Interface edits in a minibinder against manic fringe

An arginine on a loop of beta-1,3-N-acetylglucosaminyltransferase manic fringe stood out in the modelled site, where it paired with two aspartates of a 63-residue minibinder. Most other contacts came from the binder's second helix. All structures and binding effects described here were predicted by computation, not measured.

Target sequence: MQCRLPRGLAGALLTLLCMGLLCLRYHLNLSPQRVQGTPELSQPNPGPPKLQLHDVFIAVKTTRAFHRLRLELLLDTWVSRTREQTFVFTDSPDKGLQERLGSHLVVTNCSAEHSHPALSCKMAAEFDTFLASGLRWFCHVDDDNYVNPRALLQLLRAFPLARDVYVGRPSLNRPIHASEPQPHNRTRLVQFWFATGGAGFCINRKLALKMAPWASGSRFMDTSALIRLPDDCTMGYIIECKLGGRLQPSPLFHSHLETLQLLRTAQLPEQVTLSYGVFEGKLNVIKLQGPFSPEEDPSRFRSLHCLLYPDTPWCPQLGAR

Starting binder: DEVVGQFYVDGDKYKIIRTKDGKLKLKWNDDNEILDEDELRDSRSEFGDYVHLIESFVDYYAD

The first mutant carried Leu53Asn in the second helix, where the leucine lay against target Leu172, Ile176 and Phe194 and its backbone hydrogen-bonded to Ser171. The edit was computed to be unfavorable. The binder could no longer be placed reliably, probably because a polar amide suited this hydrophobic patch poorly.

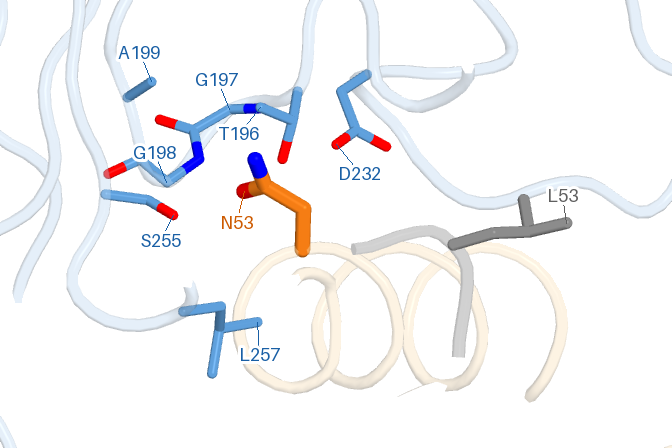
Leu53Asn laid onto the earlier pose, with the old side chain gray, the new one orange, and target residues including Thr196, Asp232 and Leu257 blue. These views use one predicted model apiece and draw its polar contacts as dashes; the discussion ignores those that don't recur across predictions.

Gly5Ser altered a first-strand glycine that only grazed target Arg228. The calculation strongly favored it, and this mutant became the best design so far. The serine hydrogen-bonded to the Arg228 backbone, the backbones of binder Val3 and Val4 bonded to target Arg228 and His116, respectively, and binder Arg44 met target Glu280. The small polar residue appeared to anchor the strand.

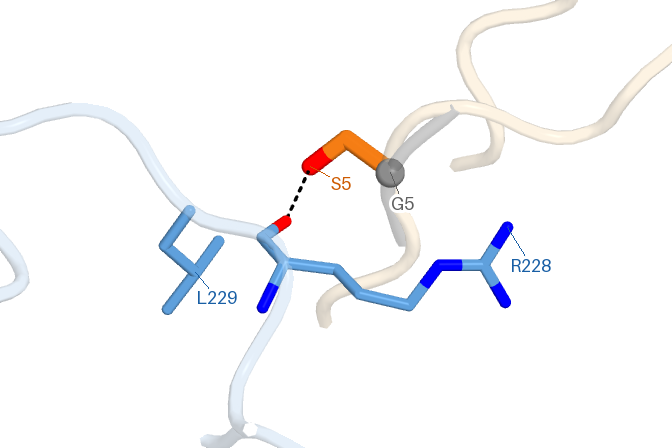
Gly5Ser beside target Arg228 and Leu229.

Val9Ile enlarged a first-strand residue touching target Leu172 and Arg174. Predicted binding was essentially unchanged, and the edit was not retained. Isoleucine kept only the Arg174 contact, a loss perhaps offset by a new hydrogen bond from binder Gln6 to target Ser179.

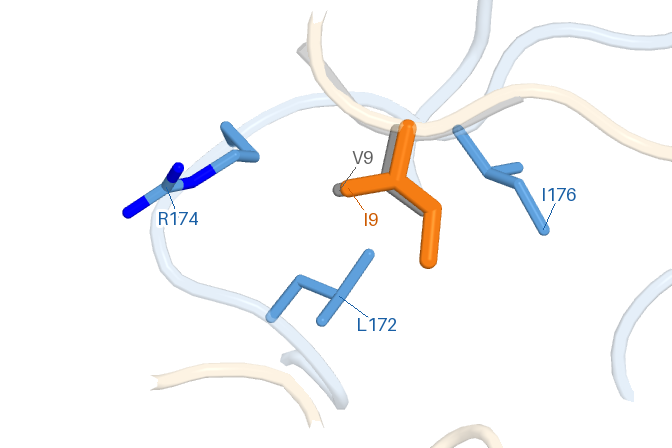
Val9Ile with target Leu172, Arg174 and Ile176.

Tyr50Asn replaced a second-helix tyrosine that rested on target Arg174 and hydrogen-bonded to it. The calculation was indifferent, so tyrosine stayed. Asparagine preserved the hydrogen bond, which may have sufficed here, although binder Asp49 lost its salt bridge to that arginine.

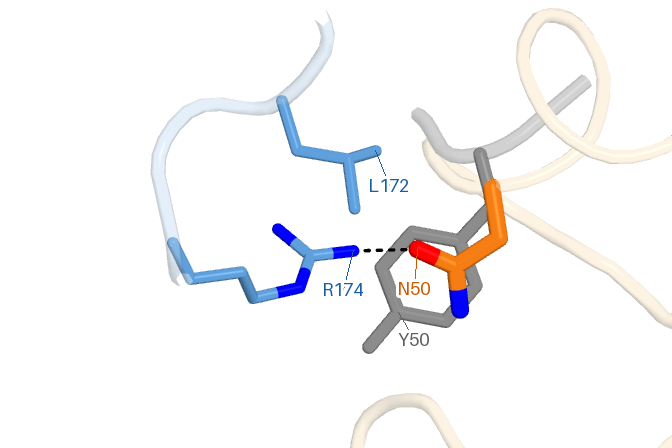
Tyr50Asn near target Leu172 and Arg174.

Phe57Lys changed a second-helix residue nestled against target Ile176, Phe194, Pro230 and Cys233. It was predicted to destabilize the complex greatly. No dependable binding arrangement emerged, consistent with the cost of burying a charge among nonpolar side chains.

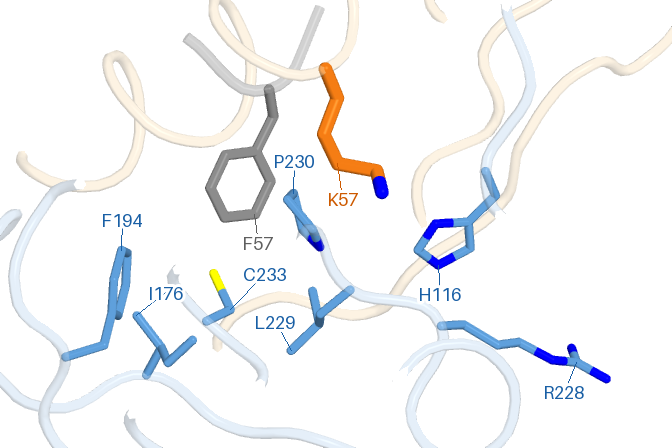
Phe57Lys with target residues including Ile176, Phe194, Pro230 and Cys233.

Asp49Glu lengthened a loop residue salt-bridged to target Arg174. The edit was computed to be neutral and was set aside. Glutamate maintained the bridge, suggesting that either length fitted, while binder Val9 lost contact with the arginine.

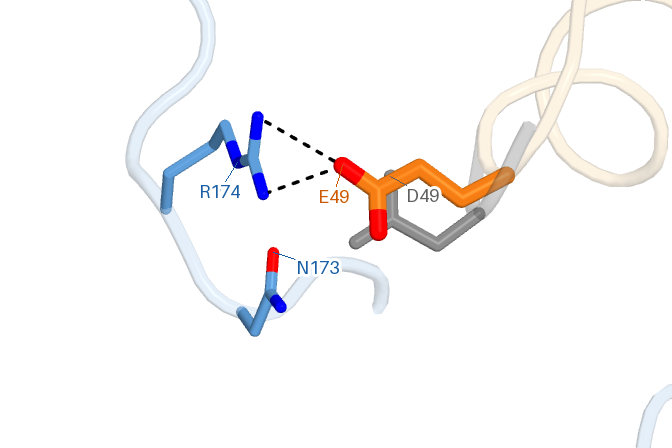
Asp49Glu beside target Asn173 and Arg174.

Ser5Phe replaced the serine bonded to the backbone of target Arg228. This mutant was heavily disfavored by the calculation. Its placement became uncertain; considered alongside glycine and serine, the ring probably both lacked the useful hydroxyl and crowded the strand.

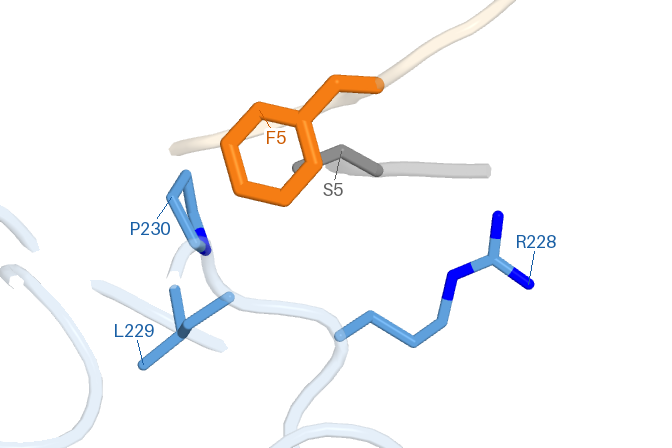
Ser5Phe with target Arg228, Leu229 and Pro230.

Tyr8Asp removed a first-strand ring that contacted target His177 and Leu189, at a position paired backbone to backbone with His177. Computed stability hardly moved, and the edit was dropped. The ring's contacts vanished, as did that between binder Val9 and target Arg174, but the backbone bond survived and may have mattered more.

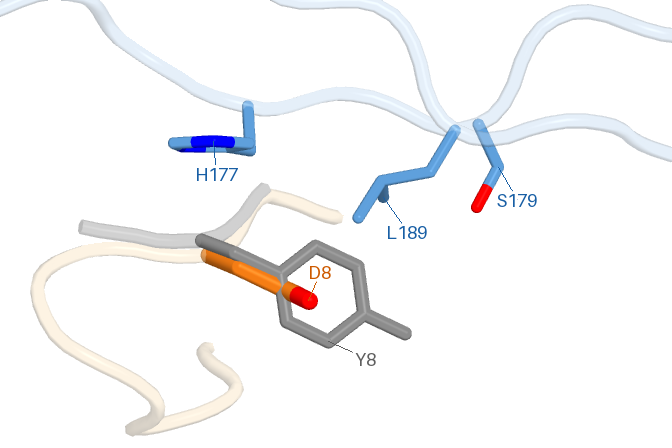
Tyr8Asp near target His177, Ser179 and Leu189.

Asp10Trp exchanged the other loop aspartate, which lay against target Arg174 and formed a salt bridge with it. The edit was computed to be highly unfavorable. Tryptophan still touched the arginine, but the binder shifted, losing both salt bridges to it, the Val4 bond to target His116 and the Leu53 contact with target Phe194. Lost charge, added bulk or both could have been responsible.

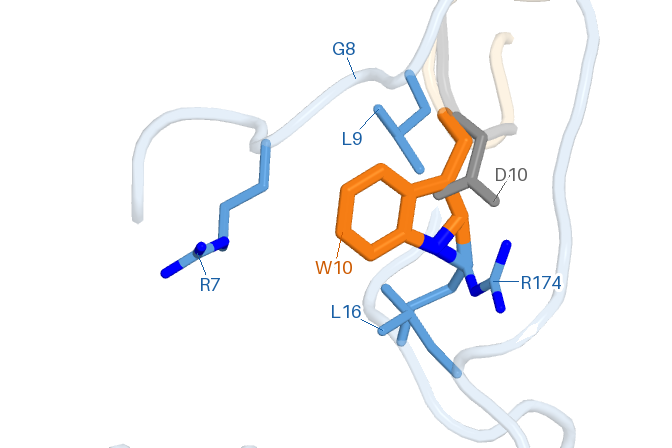
Asp10Trp, with the old binder laid onto the new pose, near target residues including Arg7, Leu16 and Arg174.

Asp49Trp made the same substitution at the binder's second salt bridge to target Arg174. The calculation showed no clear preference, and aspartate remained. Tryptophan spread across target Leu172, Asn173 and Arg174, and binder Asp63 bonded to target His114, while binder Val9 left the arginine. The new contacts plausibly compensated for the missing bridge.

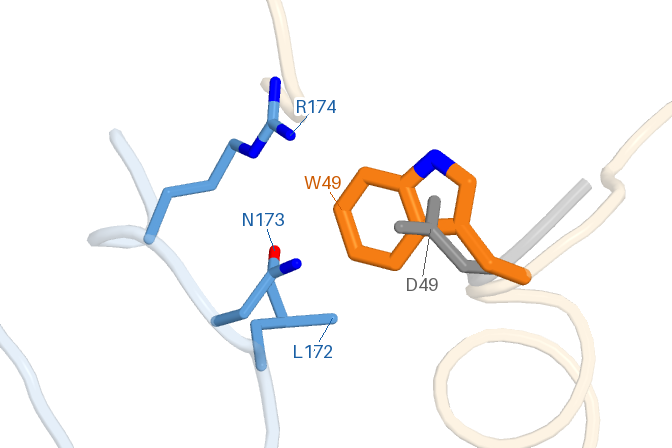
Asp49Trp with target Leu172, Asn173 and Arg174.

Tyr61Gln replaced a second-helix tyrosine that touched target His116, Leu119 and Pro230 and bonded to the Arg228 backbone. A large destabilization was predicted. Glutamine found no lasting partner, and the binder shifted, trading several contacts elsewhere. The ring seemed necessary to seat this end of the helix.

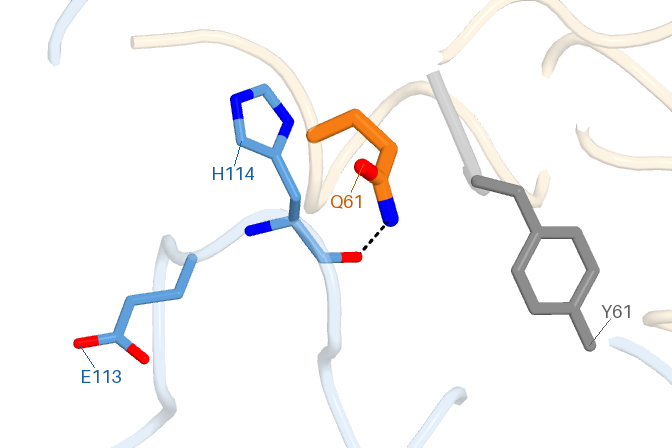
Tyr61Gln, with the old binder laid onto the new pose, near target Glu113 and His114.

Tyr60Lys changed the adjacent tyrosine, which lay against target Leu119, Pro230 and Asp231 and bonded to the backbones of Leu119 and Asp231. The calculation strongly disfavored it. Lysine formed salt bridges with target Asp231 and Asp232 but approached target Lys61, and binder Val3 lost its bond to target Arg228. The ion pairs apparently could not repay the lost ring, lost hydrogen bonds and nearby like charge.

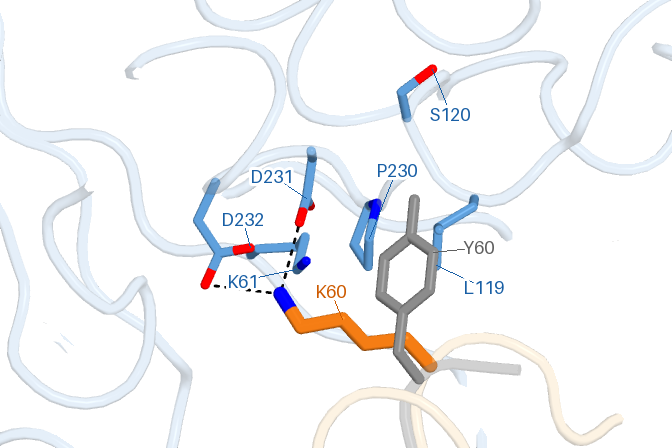
Tyr60Lys with target residues including Lys61, Leu119, Asp231 and Asp232.

Ile54Leu altered a second-helix residue with no persistent target contact. It was predicted to stabilize the complex and joined Gly5Ser in the best design so far. Leucine also stayed off the target, but the pose shifted. Binder Val4 gained a backbone bond to target Arg228, binder Arg41 met target Phe279, and binder Asp42 neared the like-charged target Glu280, while binder Phe7 and Arg44 lost contacts. The benefit was presumably indirect, perhaps through packing within the binder.

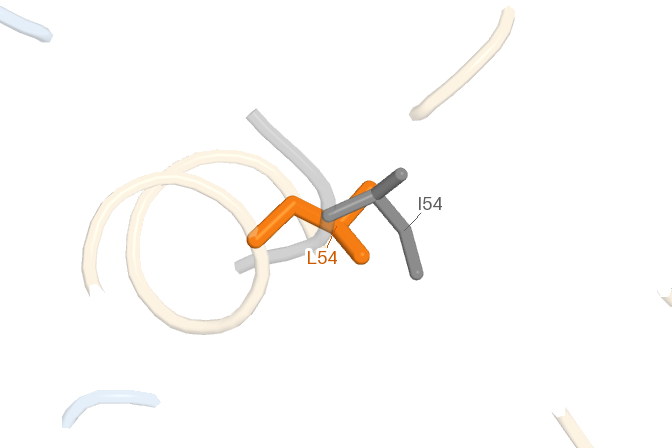
Ile54Leu, with no target residue close enough to draw.

Tyr50Asn was then tried on Gly5Ser+Ile54Leu, where the tyrosine touched target Leu172 and bonded to Arg174. This time it was computed to be unfavorable. The hydrogen bond persisted, but the Leu172 contact disappeared and the contact changes that accompanied Ile54Leu reversed, suggesting that the ring supported the newer pose.

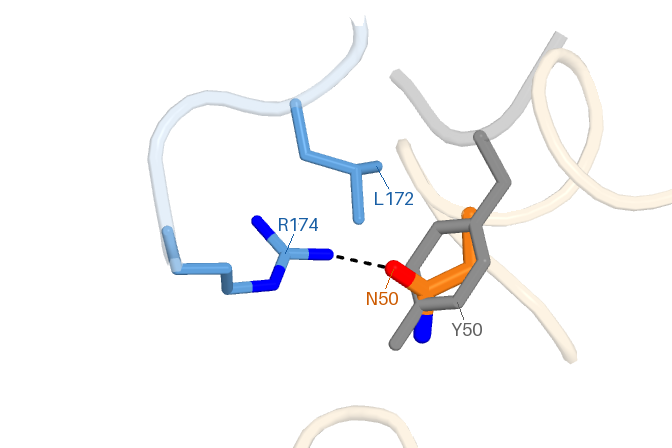
Tyr50Asn beside target Leu172 and Arg174.

Ser43Ala removed a first-helix hydroxyl that had no regular partner on the target. The mutant was disfavored by the calculation. Alanine had no partner either, yet the binder shifted and the same contact changes reversed. Direct contacts did not explain the result.

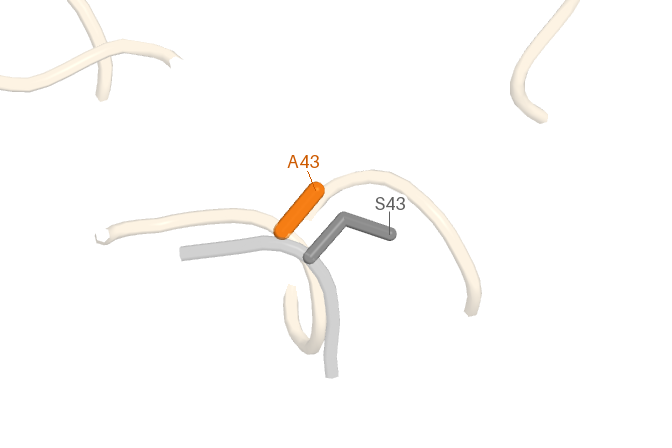
Ser43Ala, with the old binder laid onto the new pose and no target residue nearby.

Ile34Leu changed a fourth-strand residue that did not consistently touch the target. It was predicted to destabilize the complex severely. Leucine likewise made no lasting contact. Binder His52 gained bonds to target Thr196 and Asp232 but left Arg169, and binder Val9 and Asp49 lost their interactions with target Leu172 and Arg174, respectively. These mixed changes offered no clear cause, though altered internal packing was possible.

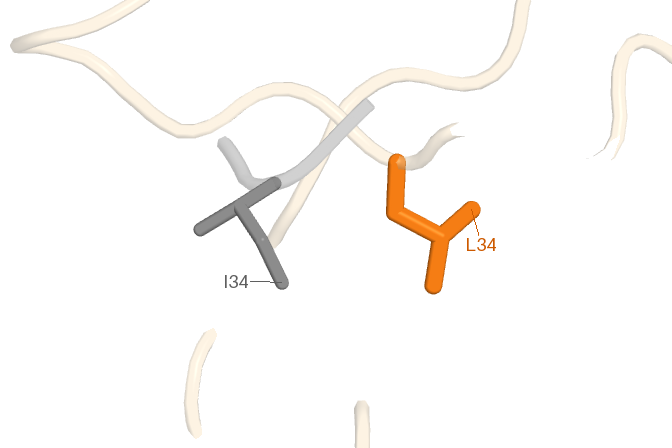
Ile34Leu, with the old binder laid onto the new pose and no target residue within view.

The best design overall was Gly5Ser+Ile54Leu, which was computed to be far more favorable than the start and had a confidently predicted interface.

Final binder: DEVVSQFYVDGDKYKIIRTKDGKLKLKWNDDNEILDEDELRDSRSEFGDYVHLLESFVDYYAD

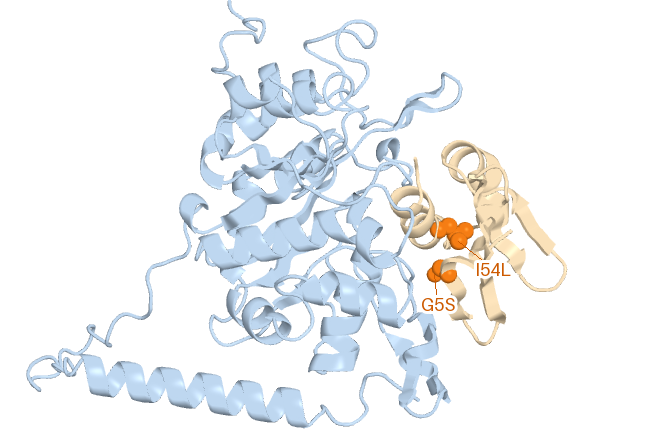
The final complex, with the target pale blue, the binder pale orange, and binder Ser5 and Leu54 as orange spheres.

Taken together, the predictions favored a helix presenting hydrophobic Leu53 and Phe57 to the target surface around Ile176, Phe194 and Pro230, and the hydrogen-bonding rings of Tyr60 and Tyr61 to the region around target His116 and Leu119. They also favored a small polar residue at binder position 5, against the target Arg228 backbone, and aspartate over tryptophan at position 10, facing target Arg174. Leucine was preferred at binder position 54, and with it tyrosine at 50. Binder positions 8, 9 and 49 tolerated the edits tried. The calculations argued against lysine or amide replacements on the helix's hydrophobic face, against bulky rings at 5 and 10, and against assuming that binder Ile34 and Ser43 were free to change because they lay off the interface.